The target is a bacterial peptidase C39 domain-containing protein: MKAVIQEEDSGCGIAAVAALAGVSYGEAKRRANALGIYAQDPGLWSDTGYVCRLLEEYGLHASPQEQPFQDWAALPDRALLAIKWHRENGTPFWHWVVFVRDGGDAYVLDSKKALKQHCRRDFCRIKPKWFIPVRSG

The starting nanobody, numbered sequentially along its chain: QLQLQESGPGLVKPSETLSLTCTVSGGSVSDRNFFWGWIRQPPGKGLEWIGHIESGGDTDYEPSLENRVTISVDTSKNQFSLKLSSVTAADTAVYYCARERFSRPLDHRGQGTLVTVSS

A model of the two together, with the target as the first chain:
């Protein structure tokens, strides 16, 4: 699976869906706009529902039921991971990344523009707090 | 159905410790899917998050309060508690216990209990 690089600071969820769906960031952003989801909206830093709604547009399924991260081996073959989870004045914020397992190969797709490597295998440095499974229909 | 019920003194003297307990019914404080937290609303102000405790005992507190706050859980009684030390009149508020999820700091809350700090 190919990583998609986010173009807006709050665009990590749109980029994550684009990667899972196999489309460009611009295409996923256009589809999101049709749903009232805007990549520059700072509210996206604190929201799970919009990624689930956007996934449905591509025949992918995720419930906003959050599951605590415990073990890389226990993850489903496709998952959205919440990393860099923290609170600011009681409000939670996080960065979306995509976990992929294809046969014996596992990696994390990280859309952050500043990264030199967007396909990450440095699992000891990646600290997910929670995840949601992603299924194809 | 999940119910959260606050209990504790409604009046606390300045410099003393505010102590509240939340009794959980219809759910478990040991459930790893949730955090158990406290919020407050001072008179004429908005809601202020105080902190929470997660399964395994890890806590997270509002930075401005963290030196005065302790949140703990008693799994045998299905309860969690708040202690706020060295109170002043600024700590007068309606205090709510709450269940939180990772993406929602206020999933469910109790009815609230007024705590007044006064001599």
């Amino acid at each position: 699976m190919k990583a998609v690089i986010q173009e807006e600071d709050s665009g990590c969820g749109i980029a994550a869906v684009a990667a899972l769906a196999g489309v460009s960031y611009g295409e996923a952003k256009r589809r999101a706009n049709a749903l009232g989801i805007y990549a520059q909206d700072p509210g996206l830093w604190s929201d799970t529902g919009y990624v689930c709604r956007l996934l449905e547009e591509y025949g992918l399924h995720a419930s906003p039921q959050e599951q605590p991260f415990q073990d890389w081996a226990a993850l489903p073959d496709r998952a959205l991971l919440a990393i860099k989870w923290h609170r600011e004045n009681g409000t939670p914020f996080w960065h979306w990344v995509v976990f992929v397992r294809d046969g014996g190969d596992a990696y994390v797709l990280d859309s952050k523009k500043a990264l030199k490597q967007h396909c990450r295998r440095d699992f000891c440095r990646i600290k997910p707090k929670w995840f949601i499974p992603v299924r194809s229909g | 159905q999940l119910q959260l019920q606050e209990s504790g003194p409604g009046l606390v003297k300045p410099s003393e410790t505010l102590s509240l307990t939340c009794t959980v019914s219809g759910g478990s404080v040991s459930d790893r899917n949730f955090f158990w937290g406290w919020i407050r609303q001072p008179p004429g102000k908005g809601l202020e998050w105080i902190g929470h405790i997660e399964s395994g005992g890890d806590t997270d507190y509002e930075p401005s309060l963290e030196n005065r706050v302790t949140i703990s859980v008693d799994t045998s009684k299905n309860q969690f508690s708040l202690k706020l030390s060295s109170v002043t009149a600024a700590d007068t508020a309606v205090y709510y216990c709450a269940r939180e999820r990772f993406s929602r700091p206020l999933d469910h809350r109790g009815q609230g209990t007024l705590v007044t700090v006064s001599s």

All structures and binding outcomes here come from computed models of the interface, not from measurement.

## Round 1

Binder Phe102 and Ser103 hydrogen-bond to target Glu66 and rest against Trp130, while binder Pro105 meets target Pro92. What do Phe102 to Trp, Ser103 to Thr and Pro105 to Ser do to predicted affinity?

Prediction: They reduce it. No reliable pose emerges, and the starting nanobody remains the working design.

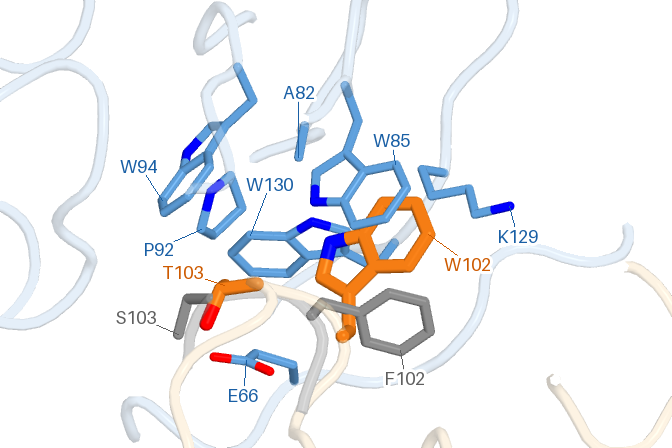
Phe102 to Trp and Ser103 to Thr on the earlier pose, with old side chains gray, new ones orange, and target residues including Glu66 and Trp130 blue. Throughout, dashed lines are the polar contacts of just the one model drawn; the discussion ignores those that don't recur across predictions.

## Round 2

If we introduce only Pro105 to His, where the binder touches target Pro92, should we expect improvement?

Prediction: No, expect a decline. The pose becomes uncertain, perhaps because proline's rigid ring helps shape the binder's CDR3 loop.

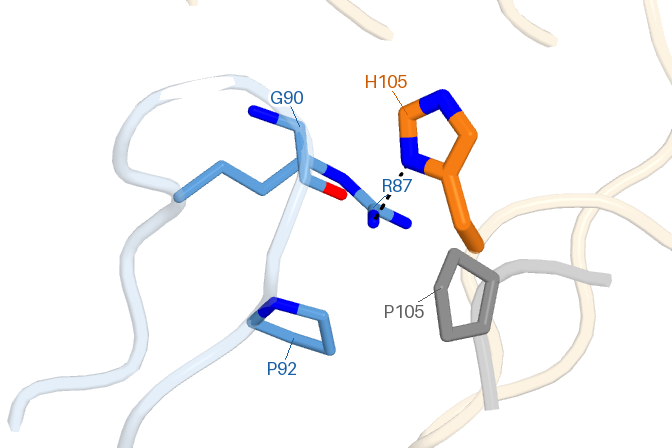
Pro105 to His, near target Arg87, Gly90 and Pro92.

## Round 3

Binder Glu100 forms a salt bridge with target Arg87; Ser103 and Pro105 contact target Glu66 and Pro92, respectively. Do Glu100 to Leu, Ser103 to Thr and Pro105 to Ala strengthen modelled binding?

Prediction: No, it weakens, with no dependable pose. Leucine cannot keep the salt bridge, though any of the three could be responsible.

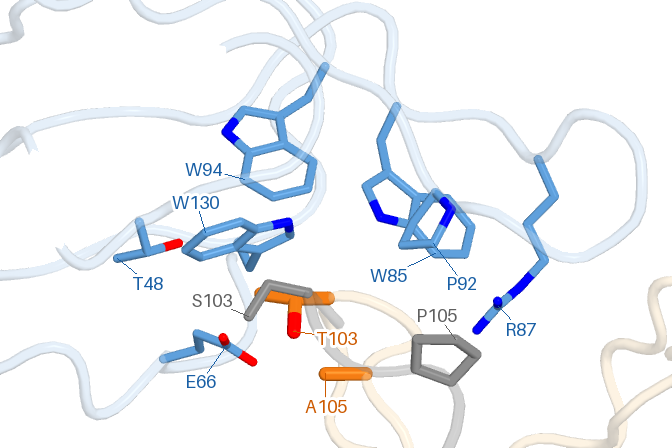
Ser103 to Thr and Pro105 to Ala on the earlier pose, near target Glu66 and Pro92.

## Round 4

Binder Arg32 grazes target Pro68, Asp60 grazes target Arg87, and Phe102 nestles against target Pro68, Lys129 and Trp130. How do Arg32 to Lys, Asp60 to Asn and Phe102 to Trp affect computed affinity?

Prediction: They lower it, and placement is uncertain. Tryptophan may be too bulky here, but it is never tested alone.

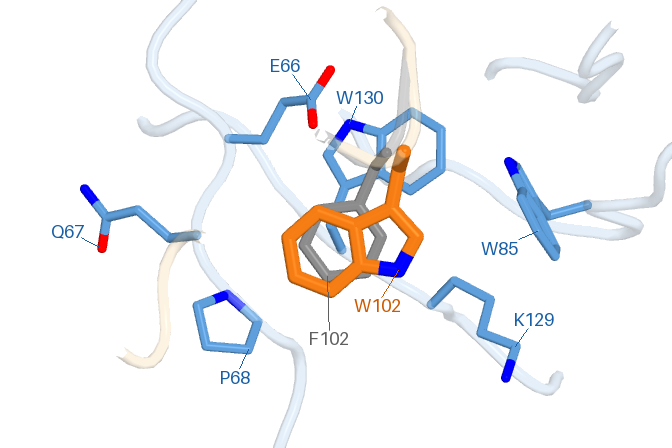
Phe102 to Trp, among target Pro68, Lys129 and Trp130.

## Round 5

Binder Asp60 skims target Arg87, while Phe102 and Ser103 hold target Glu66 and Trp130. Should we expect improvement from Asp60 to Leu, Phe102 to Leu and Ser103 to Leu?

Prediction: No, expect a decline. No convincing complex forms, possibly because CDR3 loses an aromatic ring and a hydroxyl.

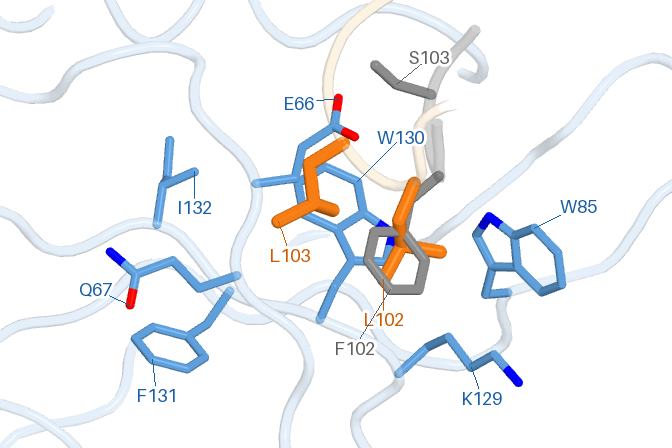
Phe102 to Leu and Ser103 to Leu on the earlier pose, near target Glu66 and Trp130.

## Round 6

Binder Phe35 leans on target Trp85, Asp60 brushes target Arg87, and Pro105 meets target Pro92. Do Phe35 to Tyr, Asp60 to Thr and Pro105 to Leu bring stronger predicted binding?

Prediction: No, it weakens. The new contacts are unclear, though losing the proline may again contribute.

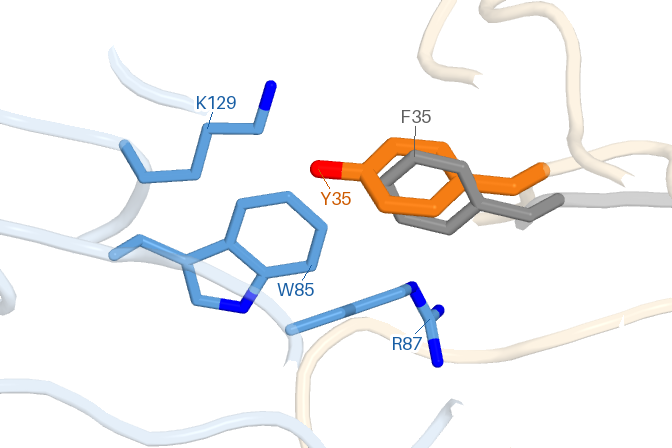
Phe35 to Tyr, near target Trp85, Arg87 and Lys129.

## Round 7

Binder Arg32 and Asp60 hardly reach the target, whereas Ser103 lies against target Trp94 and Trp130. What do Arg32 to His, Asp60 to Gln and Ser103 to Lys do to modelled affinity?

Prediction: They reduce it, leaving the pose unresolved. Lysine could complement target Glu66 in charge but may be too long.

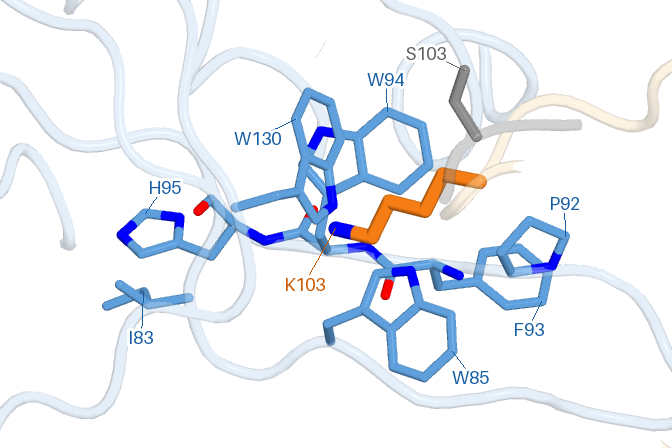
Ser103 to Lys on the earlier pose, near target Trp94 and Trp130.

## Round 8

Binder Arg32 skims target Pro68, Ser103 hydrogen-bonds to target Glu66, and Pro105 touches target Pro92. With Arg32 to Thr, Ser103 to Arg and Pro105 to Ser, should the binder improve?

Prediction: No, expect a decline. There is no trustworthy pose; crowding by arginine and a looser loop are both plausible causes.

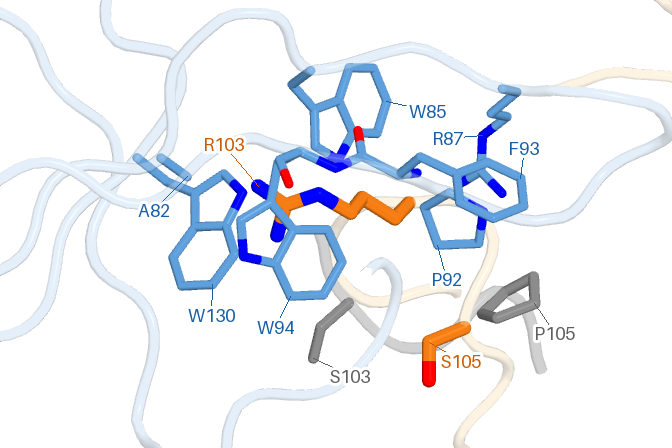
Ser103 to Arg and Pro105 to Ser on the earlier pose, near target Pro92 and Trp94.

## Round 9

Binder Asp60, in CDR2, only brushes target Arg87. Does Asp60 to Leu alone give stronger computed binding than the working design?

Prediction: Yes, and it is carried forward. Leu60 settles against target Trp85 and Arg87, suggesting that covering the ring and arginine's hydrocarbon stem matters more here than offering an opposite charge.

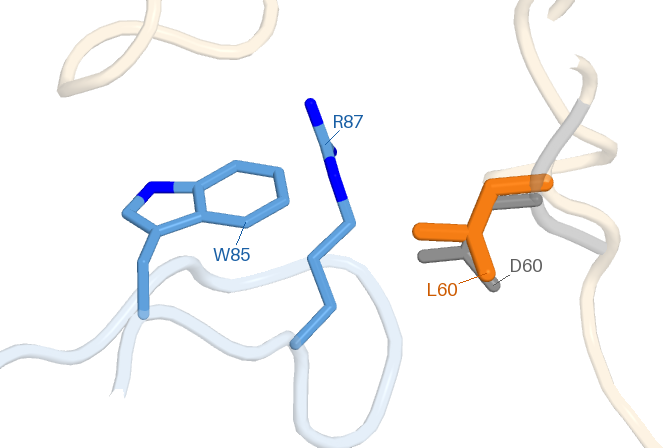
Asp60 to Leu, beside target Trp85 and Arg87.

## Round 10

Binder Glu54 pairs with target Lys129, Leu60 covers target Trp85 and Arg87, and Ser103 bonds to target Glu66. How do Glu54 to Asp, Leu60 to Gln and Ser103 to Arg affect predicted affinity?

Prediction: They reduce it sharply, with no reliable pose. A shorter acid, lost nonpolar contact and crowding could each contribute.

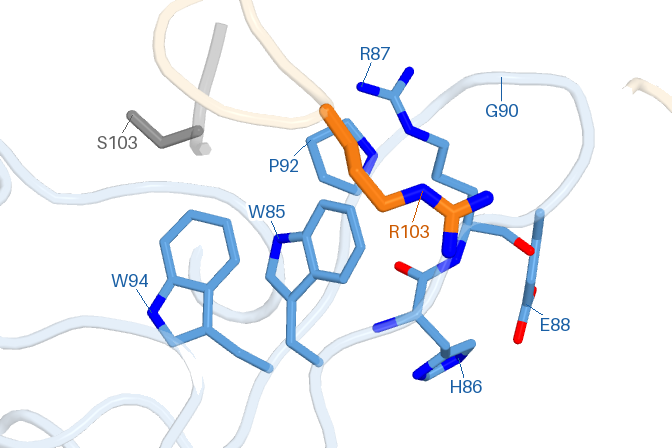
Ser103 to Arg on the earlier pose, near target Trp85, Pro92 and Trp94.

## Round 11

Binder Ser103 hydrogen-bonds to target Glu66 through both backbone and side chain, beside target Trp94 and Trp130. Should we expect Ser103 to Ile alone to help?

Prediction: No, expect a steep decline and an uncertain pose. Isoleucine lacks the hydroxyl and probably overfills the space beside the tryptophans.

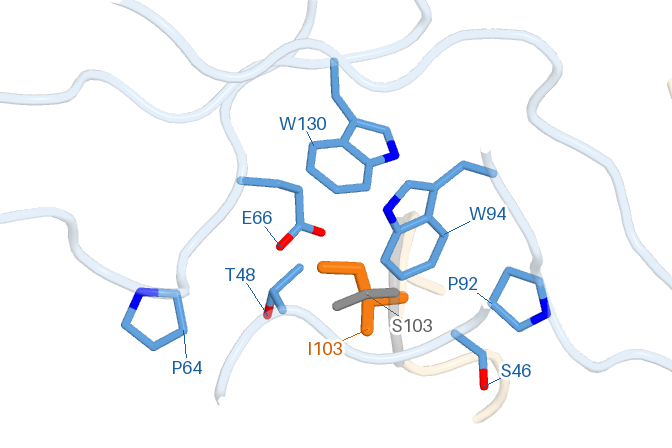
Ser103 to Ile, near target Glu66, Trp94 and Trp130.

## Round 12

Binder Arg32 grazes target Pro68, Phe35 rests on target Trp85, and Arg101 lightly touches target Glu66 and Arg87. Do Arg32 to Ser, Phe35 to Leu and Arg101 to Thr strengthen modelled binding?

Prediction: Yes, greatly, and all three join the working design. Target Glu66 gains a hydrogen bond from binder Thr101 and a salt bridge from binder Arg104. Ser32 stays peripheral and Leu35 makes no lasting contact. Fuller engagement of Glu66 likely helps, although no substitution is isolated.

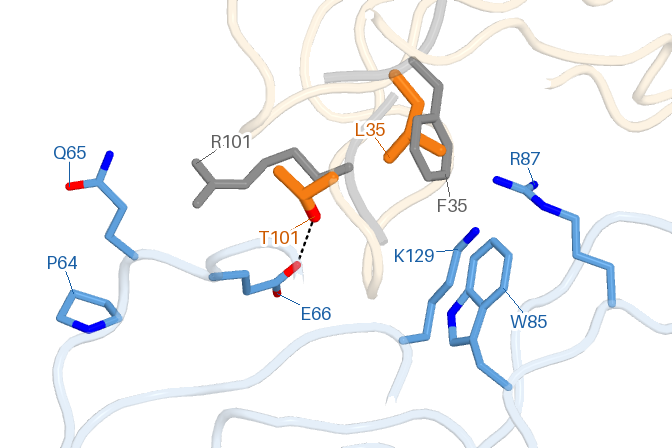
Arg101 to Thr and Phe35 to Leu, near target Glu66 and Trp85.

## Round 13

Binder Phe34 and Ser55 lack steady target contacts, while Arg104 pairs with target Glu66. What do Phe34 to Tyr, Ser55 to Ala and Arg104 to Gly do to computed affinity?

Prediction: They reduce it greatly. The salt bridge disappears and binder Pro105 leaves target Pro92. These losses, perhaps with glycine's flexibility, seem to outweigh added packing by binder His52 and Leu60.

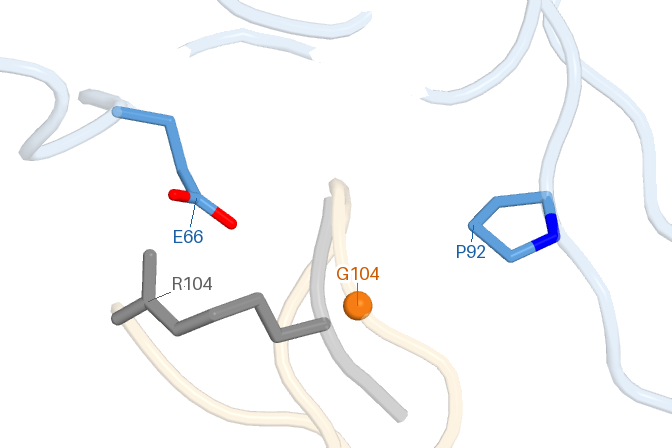
Arg104 to Gly, near target Glu66 and Pro92.

## Round 14

Binder Ser55, in CDR2, has no consistent target partner. If we introduce Ser55 to Ala alone, should we expect improvement?

Prediction: No, expect no meaningful change, and the working design stands. Alanine also finds no partner, so the previous decline probably arises elsewhere.

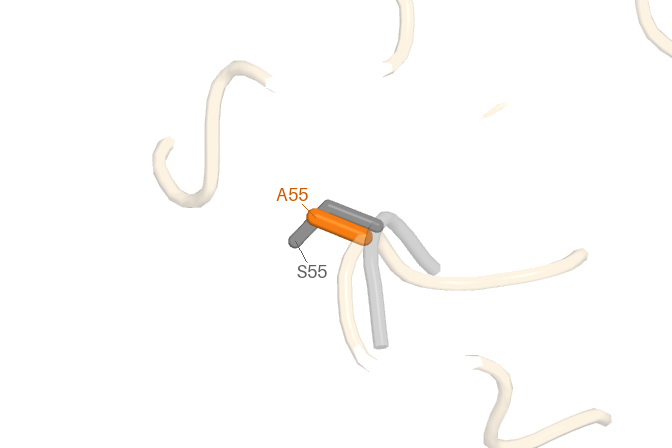
Ser55 to Ala, with no target residue close enough to draw.

## Round 15

Binder His52 hydrogen-bonds to target Arg87, and Thr101 and Ser103 to target Glu66. Do His52 to Ile, Thr101 to Lys and Ser103 to Ala bring stronger predicted binding?

Prediction: No, it weakens. Lys101 bonds to target Gln65 and Arg87, and Ala103 keeps its backbone bond and packing. However, the original side-chain hydrogen bonds vanish, which probably costs more.

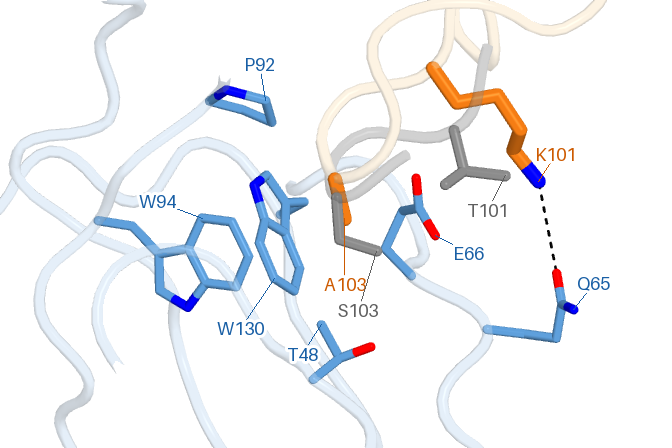
Ser103 to Ala and Thr101 to Lys, near target Gln65, Glu66 and Trp94.

## Round 16

Binder Asn33 skims target Gln65 through Pro68, Leu35 has no steady partner, and Pro105 meets target Pro92. How do Asn33 to Gln, Leu35 to Glu and Pro105 to Tyr affect modelled affinity?

Prediction: They lower it. Glu35 gains salt bridges to target Arg87 and Lys129, but Tyr105 shifts onto target Gly90 and binder Arg104 loses its bridge to target Glu66. Disturbing CDR3 may outweigh the new charge pairs.

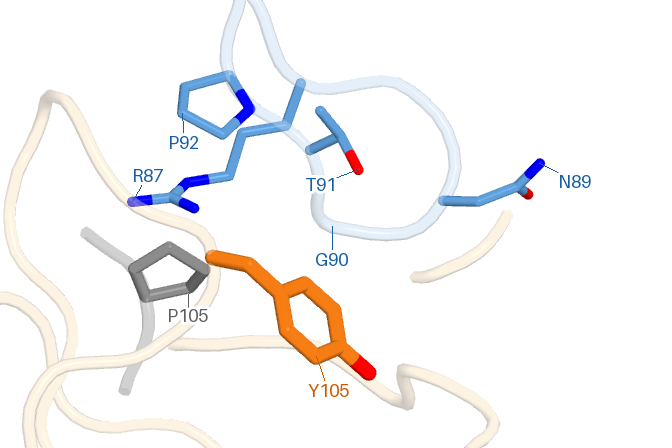
Pro105 to Tyr, near target Gly90 and Pro92.

## Round 17

Binder Phe34 in CDR1, and Ser55 and Gly56 in CDR2, make no lasting target contact. Should we expect improvement from Phe34 to Tyr, Ser55 to Ala and Gly56 to Asn?

Prediction: Yes, improvement is expected, and all three are kept. Tyr34 hydrogen-bonds to target Gln65, while Ala55 and Asn56 stay unengaged. The new hydroxyl is a plausible cause, though Tyr34 lacks this bond in round 13 and Asn56 could act indirectly.

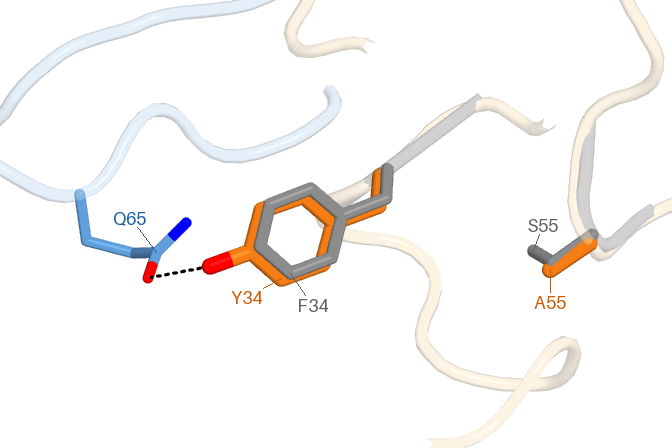
Phe34 to Tyr and Ser55 to Ala, with target Gln65.

## What the target favors

The best design, predicted to bind far better than the start, carries Ser32, Tyr34, Leu35, Ala55, Asn56, Leu60 and Thr101: QLQLQESGPGLVKPSETLSLTCTVSGGSVSDSNYLWGWIRQPPGKGLEWIGHIEANGDTLYEPSLENRVTISVDTSKNQFSLKLSSVTAADTAVYYCARETFSRPLDHRGQGTLVTVSS

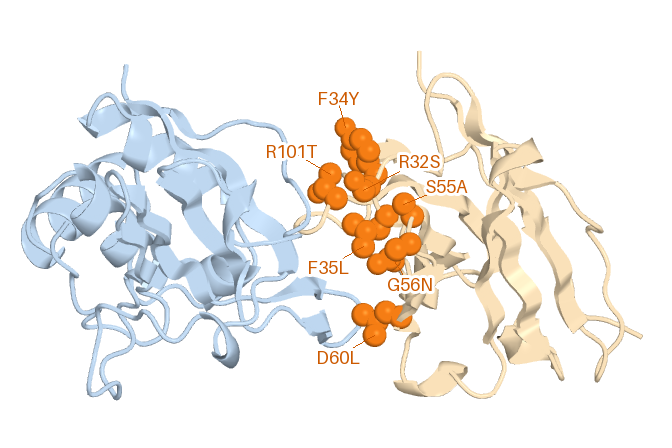
The final complex, with the target pale blue, the binder pale orange and substituted side chains as orange spheres.

The predictions favor a CDR3 that surrounds target Glu66 with small hydroxyl side chains at binder Thr101 and Ser103 and a positive charge at Arg104. Binder Phe102 supplies an aromatic ring against target Pro68, Lys129 and Trp130, and Pro105 a rigid contact with target Pro92.

Target Arg87 is served by the binder's acidic Glu100, hydrogen-bonding His52 and nonpolar Trp49 and Leu60. Binder Glu54 offers an acid to target Lys129, and Tyr34 a hydrogen bond to target Gln65.

The predictions argue most directly against enlarging binder Ser103 or replacing Pro105. Replacing His52, Glu54, Glu100, Phe102 or Arg104 also looks unfavorable, though that evidence comes only from combined substitutions.